Mutations in a minibinder against oxidized purine nucleoside triphosphate hydrolase

Target sequence: MNQKLKKLTLIMIVKQAERQVLLGMKKRGFGEGWWNGFGGKVQEGESIAECAKRETQEECGLVMEEYYQIGHMLFEFVGDPVLLDVTVFRCDKYSGAVTESEEMRPKWFSFDEVPFDKMWPDDKLWYPLLFKNQKFKADYLFEGHHKILRENIVHVDQFD

Starting binder: MAELKIKANMDDEEFKELVEELSELLGATEEQKKKVVVELLGQFGRALRFGMEFEPSDNPAVNAVRKKIQELLEKQ

Computed backbone of the complex, before any changes:
Amino acid sequence: MNQKLKKLTLIMIVKQAERQVLLGMKKRGFGEGWWNGFGGKVQEGESIAECAKRETQEECGLVMEEYYQIGHMLFEFVGDPVLLDVTVFRCDKYSGAVTESEEMRPKWFSFDEVPFDKMWPDDKLWYPLLFKNQKFKADYLFEGHHKILRENIVHVDQFD
Amino acid sequence: MAELKIKANMDDEEFKELVEELSELLGATEEQKKKVVVELLGQFGRALRFGMEFEPSDNPAVNAVRKKIQELLEKQ
């Protein structure tokens, strides 16, 4: 079977001292009412890092000043030939004001109040590493969007 | 005629049932229906998790149902 690789970014904006993370709720369409970090598909002609900065500004209005890769996740879905290659960035320093967009409603959550029951099932597996500021790699095989058939999540010292 | 609807927070079983109904409405054989369900359920997972669109398939039966799903989404 032919696999198609698609590259995406996922951005996690964190205020560590306040123990808060910025999430966005999708306002309409599939996934409406669900919370996630920011991000999207890497466009032709831009780097993954450029994509992360663009998506953050488009979706919540913030301009990332300093950000770094904290995760690398691979997603497979049974029956779907697409392999998703997700670079996860963490951002602790930014400028601008959090702004609601047409697609996303941003909100700060305490680490202890992250609404995992309104988020995709993998998030509760890797958010603890994110909050400890630990680099990680993960791979998942999903059946549909709720059932994780396989998961592997590991702490790493660096990315290749 | 049964009312065919799509919900923003549809679970996997509800989506599977919708795909089965659409396949039958469009005249799919039982063998075609199985392939359509498997492929579109996978795309459904990706679409929900990452906000990605359903993609064209080499299978005409999959594409017929995919088109109907997109029409239903546009009515929301």
């Amino acid at each position: 079977m032919n696999q198609k690789l698609k590259k995406l970014t996922l951005i996690m904006i964190v205020k560590q001292a306040e123990r808060q993370v910025l999430l966005g709720m999708k306002k309409r369409g599939f996934g409406e009412g669900w919370w996630n970090g920011f991000g999207g598909k890497v466009q032709e002609g831009e780097s993954i890092a450029e994509c992360a900065k663009r998506e953050t500004q488009e979706e919540c209005g913030l301009v990332m000043e300093e950000y770094y890769q904290i995760g690398h996740m691979l997603f497979e879905f049974v029956g779907d030939p697409v392999l998703l290659d997700v670079t996860v960035f963490r951002c602790d320093k930014y400028s601008g004001a959090v702004t609601e967009s047409e697609e996303m409603r941003p909100k700060w959550f305490s680490f202890d109040e992250v609404p995992f029951d309104k988020m995709w099932p993998d998030d509760k597996l890797w958010y603890p590493l994110l909050f400890k500021n630990q680099k990680f790699k993960a791979d998942y095989l999903f059946e549909g969007h709720h059932k994780i058939l396989r998961e592997n999540i590991v702490h790493v010292d660096q990315f290749d | 005629m049964a009312e065919l609807k799509i919900k923003a927070n549809m679970d996997d079983e509800e989506f599977k049932e919708l795909v089965e109904e659409l396949s039958e409405l469009l005249g799919a054989t039982e063998e075609q229906k199985k392939k359509v369900v498997v492929e579109l359920l996978g795309q459904f997972g990706r679409a929900l998790r990452f906000g990605m669109e359903f993609e064209p398939s080499d299978n005409p039966a999959v594409n017929a149902v995919r088109k109907k799903i997109q029409e239903l989404l546009e009515k929301q």

Nothing was measured at the bench; all structures and effects on binding are predictions.

1. The first round tried p.Ala8Asp/p.Leu73Asn. Loop residue Ala8 lay against target Gly29 and Glu32, and Leu73, in helix 3, against target Phe30. The binder was predicted to hold on more loosely than the starting design, which remained the reference. Asp8 kept a backbone hydrogen bond to target Gly31 but put its negative charge beside Glu32, a plausible source of repulsion. Asn73 only grazed Phe30.

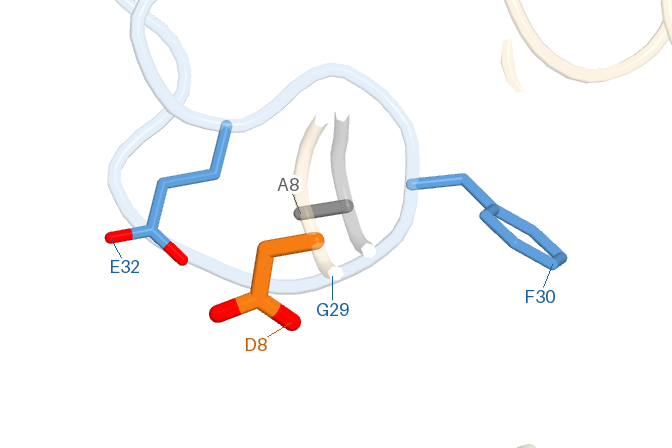
Binder p.Ala8Asp near target Gly29, Phe30 and Glu32, with the old side chain gray, the new one orange and target residues blue. Each close-up shows one of several predicted models, with close polar atoms joined by dashes; a bond that most other predictions lack is treated as absent in the text.

2. Before p.Leu48Phe/p.Met52Leu, Leu48 in helix 2 touched target Phe30 and His145, and loop residue Met52 touched target Lys6 and Leu84. The model expected improved binding, and this became the reference. Phe48 additionally reached target Gly31, Trp34 and Trp120, while Leu52 kept only Leu84. A ring probably suited those aromatic surroundings, though neither mutation was tested alone.

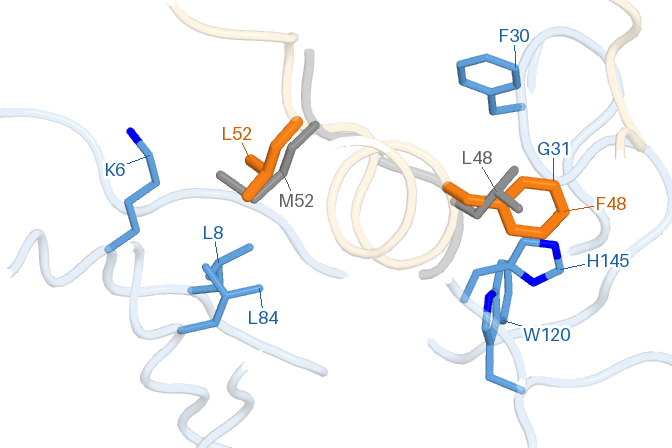
Binder p.Leu48Phe/p.Met52Leu with target Phe30, Leu84, Trp120 and His145.

3. Next came p.Lys7Gln/p.Asp12Glu. Loop residue Lys7 brushed target Phe30; Asp12, in helix 1, hydrogen-bonded to the backbone of target His145 and His146. Predicted binding deteriorated sharply. Gln7 stayed peripheral and Glu12 still engaged both histidines, but binder Ala8 and Met10 lost their backbone hydrogen bonds to the target. The longer acid may have displaced the preceding loop.

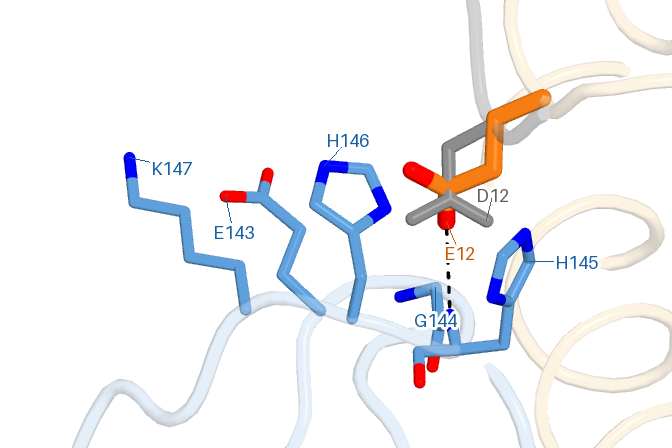
Binder p.Asp12Glu beside target Gly144, His145 and His146.

4. Both sites of p.Glu39Tyr/p.Arg49Glu lay in helix 2. Glu39 scarcely met target Gly79, whereas Arg49 rested on target Trp120 and formed salt bridges with Asp122 and Asp123. The modelled hold was far looser than the reference's. No reliable placement of the binder emerged, but an acid facing two target aspartates was the obvious suspect.

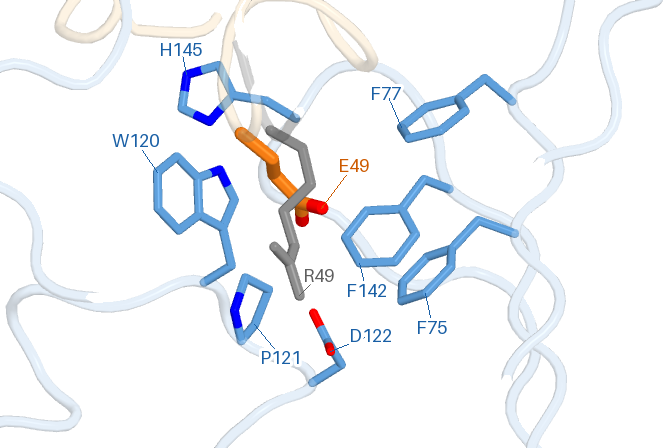
Binder p.Arg49Glu, overlaid on the reference pose, near target Trp120 and Asp122.

5. In p.Phe50Asn/p.Leu73Gln, Phe50 of helix 2 had contacted target Leu8, Phe75, Phe77, Leu84 and Val86, and Leu73 had contacted target Phe30. Expected binding was essentially unaltered, and the reference stood. Asn50 retained only Leu8, and Gln73 hardly reached Phe30. Binder Arg49 picked up target Phe75, but the contacts did not explain why losing so much hydrophobic packing was tolerated.

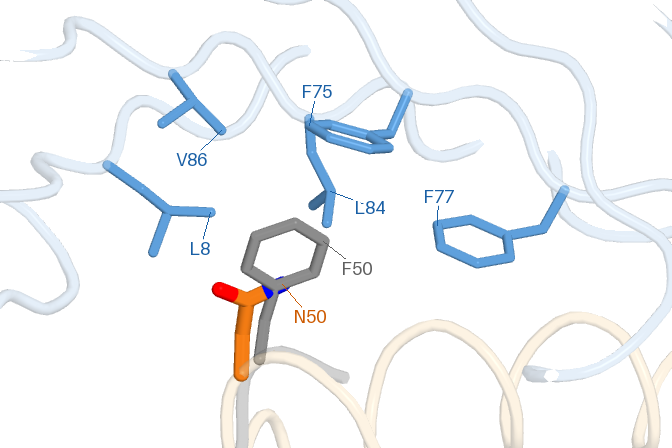
Binder p.Phe50Asn among target Leu8, Phe75, Phe77, Leu84 and Val86.

6. The single mutation p.Phe44Leu replaced a helix 2 ring that touched target Phe30 and His145. Binding was predicted to deteriorate greatly. Leu44 kept both partners, but binder Phe48 lost target Trp34 and binder Phe50 lost target Phe77. A large, flat side chain here probably helped seat the whole helix.

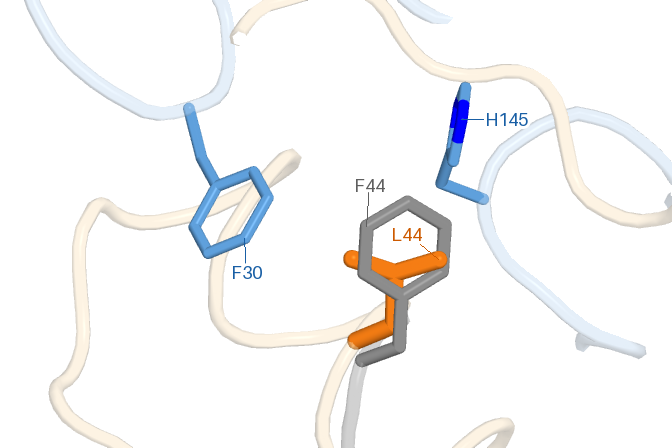
Binder p.Phe44Leu with target Phe30 and His145.

7. With p.Arg46Leu/p.Arg49Asp, two helix 2 arginines changed. Arg46 had lain along target Phe77, Val82 and Leu84 and paired with Asp80; Arg49 had paired with target Asp122 and Asp123. The computed grip was far looser, and the binder could not be placed with confidence. Removing both positive charges and adding an acid presumably mismatched this acidic surface.

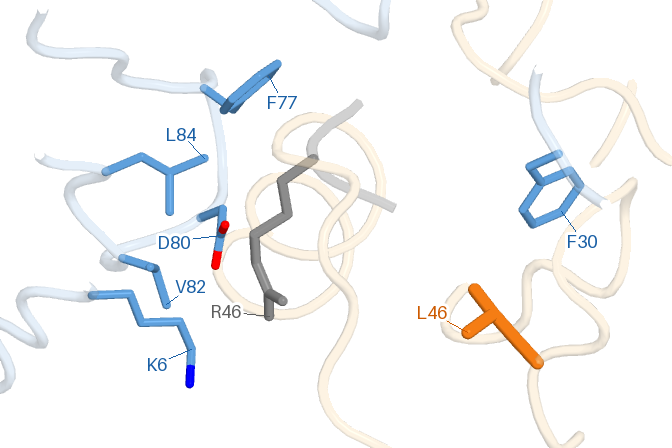
Binder p.Arg46Leu, overlaid on the reference pose, near target Phe77, Asp80, Val82 and Leu84.

8. For p.Gly42Gln, the original helix 2 glycine only skimmed target Phe77, Val78 and Asp80. The model expected greatly diminished binding. Gln42 met target Gly79, and although new contacts appeared elsewhere, binder Asp12 lost its hold on target Gly144 and His145. There was probably too little room for the side chain, so the binder shifted.

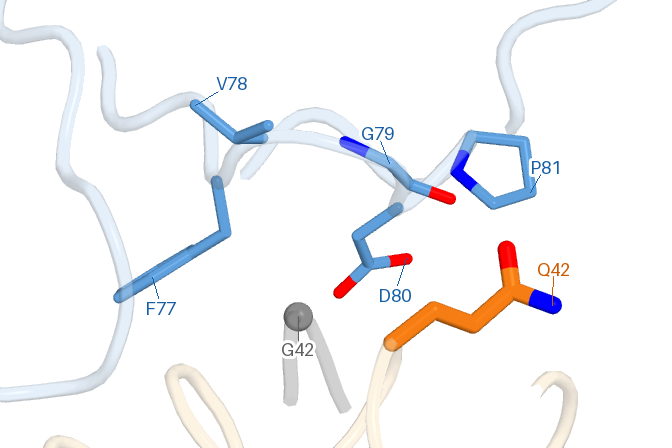
Binder p.Gly42Gln beside target Phe77, Val78, Gly79 and Asp80.

9. In p.Phe48Leu/p.Phe50Val, Phe48 had spanned target Phe30, Gly31, Trp34, Trp120 and His145, and Phe50 had covered the hydrophobic patch around target Phe75. Predicted binding deteriorated. Leu48 lost Phe30, and Val50 touched only target Leu8. Since Asn50 had shed the same contacts without evident cost, losing the ring at 48 seemed the likelier cause.

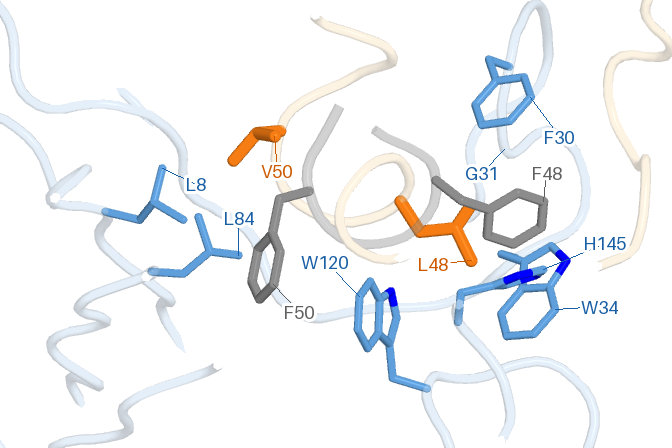
Binder p.Phe48Leu/p.Phe50Val with target Leu8, Phe30, Trp34 and Trp120.

10. This round tested p.Asp11Arg/p.Arg46Trp. Loop residue Asp11 grazed target His145, and Arg46 formed the salt bridge with target Asp80. The binder was predicted to hold on far more loosely. Arg11 remained marginal. Trp46 kept the arginine's neighbors and hydrogen-bonded to Asp80, but binder Phe48, Phe50 and Leu52 each lost a contact. A rigid, neutral ring was probably a poor substitute for a flexible cation.

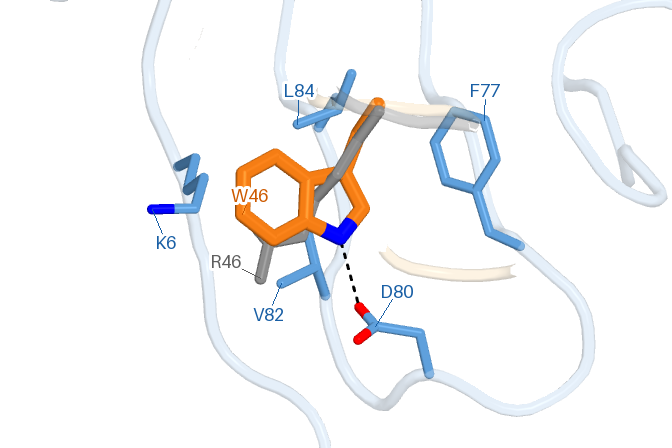
Binder p.Arg46Trp with target Lys6, Phe77, Asp80, Val82 and Leu84.

11. Before p.Ala8Tyr/p.Phe44Trp, Ala8 touched target Gly29 and Glu32, and Phe44 touched target Phe30 and His145. Expected binding improved, and the pair entered the reference. Tyr8 added Phe30 and preserved the backbone bond to target Gly31; Trp44 kept the same partners. Broader aromatic cover of Phe30 may have helped, although binder Ile6 and Phe48 lost touch with it, and the credit could not be divided.

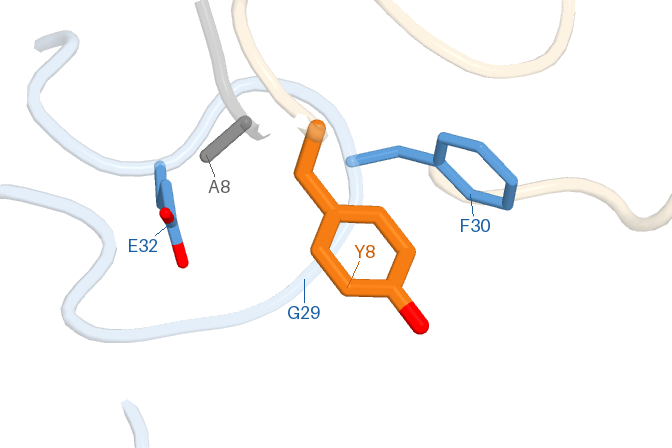
Binder p.Ala8Tyr against target Gly29, Phe30 and Glu32.

12. The pair p.Phe48Tyr/p.Phe50Tyr added a hydroxyl to each ring, the first lying by target Trp34 and Trp120, the second by target Phe75 and Phe77. Modelled binding deteriorated. Tyr48 gained a hydrogen bond to Trp34, but Tyr50 lost both phenylalanines and binder Tyr8 lost its bond to target Gly31. Accommodating the hydroxyls perhaps cost more than the new bond returned.

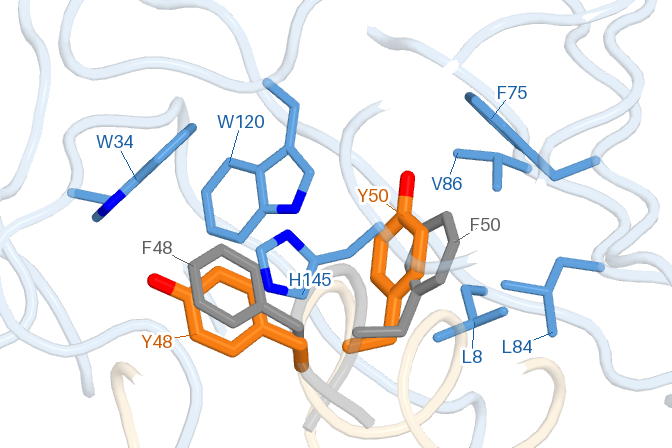
Binder p.Phe48Tyr/p.Phe50Tyr with target Leu8, Trp34, Phe75 and Trp120.

13. Two loop residues changed in p.Tyr8Leu/p.Glu55Asp. Tyr8 had covered target Gly29, Phe30 and Glu32, and Glu55 had paired with target Lys4 and Lys6. The predicted hold was far looser than the reference's. Leu8 and neighboring Asn9 both lost Glu32, while Asp55 reached only Lys6. Shorter reach at either site could have contributed.

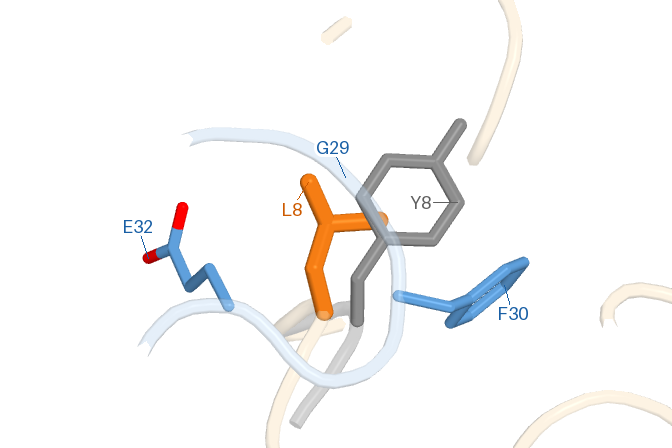
Binder p.Tyr8Leu near target Gly29, Phe30 and Glu32.

14. The mutation p.Ala47Phe replaced a helix 2 alanine whose sole partner was target Phe30. The model expected improved binding, making this the reference. Phe47 also touched only Phe30, but binder Ile6 and Phe48 regained contact with it. A fuller hydrophobic enclosure of that ring apparently outweighed the loss of hydrogen bonds from binder Tyr8 and Asn9 to target Gly31 and Glu32.

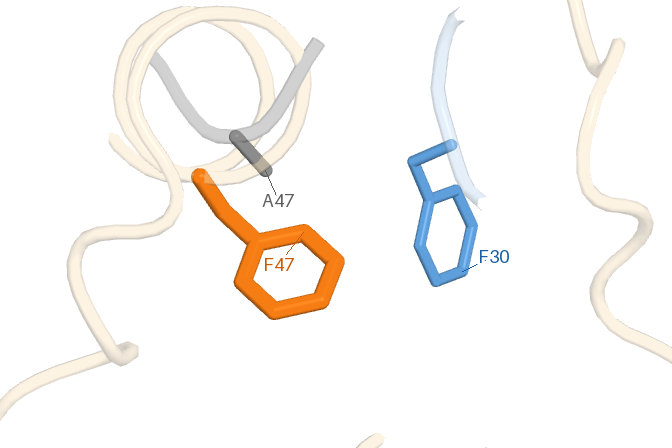
Binder p.Ala47Phe against target Phe30.

15. With p.Leu73Lys, the helix 3 leucine against target Phe30 changed on its own. Predicted binding persisted about unchanged, so Leu73 stayed. Lys73 still met Phe30, presumably through its aliphatic stem. Together with the glutamine result, this suggested a permissive position.

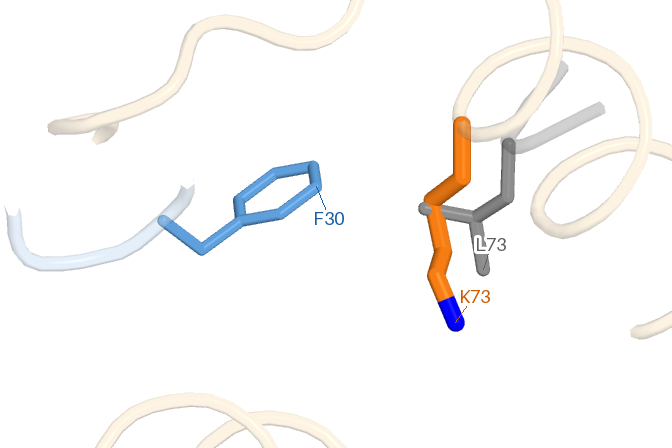
Binder p.Leu73Lys beside target Phe30.

16. In p.Phe47Leu/p.Glu55Lys, Phe47 had rested on target Phe30 and Glu55 had paired with target Lys4. The binder was predicted to hold on more loosely than the reference. Leu47 still touched Phe30, but binder Ile6 and Phe48 no longer did, and Lys55 sat close to target Lys6. Thinner packing and charge repulsion were both plausible causes.

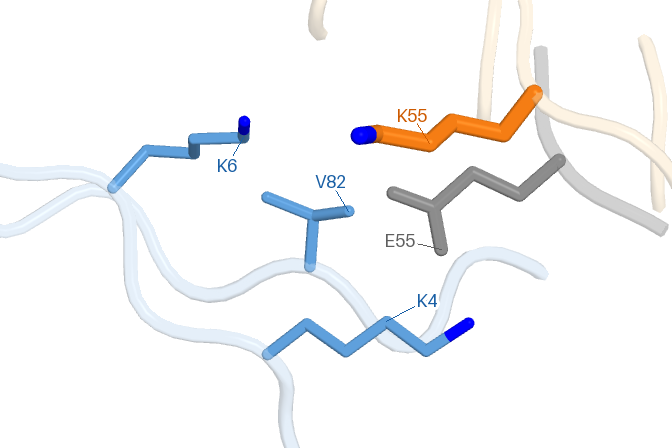
Binder p.Glu55Lys near target Lys4, Lys6 and Val82.

The best design came from round 14 and carried p.Ala8Tyr/p.Phe44Trp/p.Ala47Phe/p.Leu48Phe/p.Met52Leu. It had a confidently modelled interface and was predicted to bind far better than the starting design.

Final binder: MAELKIKYNMDDEEFKELVEELSELLGATEEQKKKVVVELLGQWGRFFRFGLEFEPSDNPAVNAVRKKIQELLEKQ

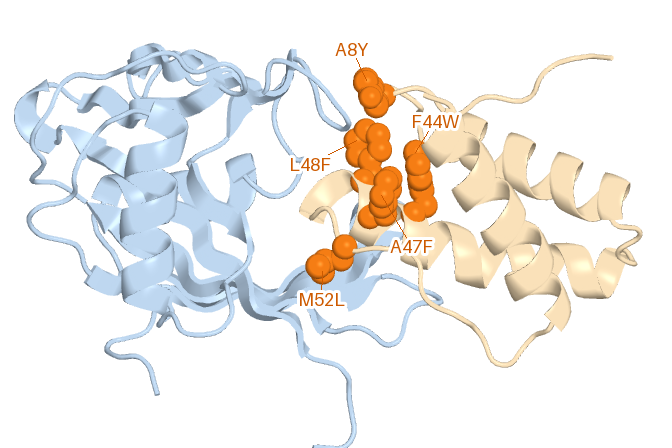
The final complex, with the target pale blue, the binder pale orange and side chains differing from the start as orange spheres.

Above all, the predictions favored aromatic packing around target Phe30, supplied by binder Tyr8, Trp44, Phe47 and Phe48, with the last also reaching target Trp120. Single mutations supported rings at 44 and 47; the evidence at 8 and 48 came from pairs. Variants with leucine in place of any of these rings fared worse.

Around that core, the predictions favored keeping binder Arg46 opposite target Asp80, Arg49 opposite target Asp122, Glu55 near target Lys4 and Lys6, and the short Asp12 against the backbone of target His145 and His146, though each was only changed alongside another residue. Position 73 was forgiving, and binder Phe50, despite its extensive packing, gave way to asparagine in one pair without a clear penalty. The changes to avoid were a bulky side chain at binder position 42, acids at 8 or 49, a positive charge at 55, and tyrosines at 48 and 50 together.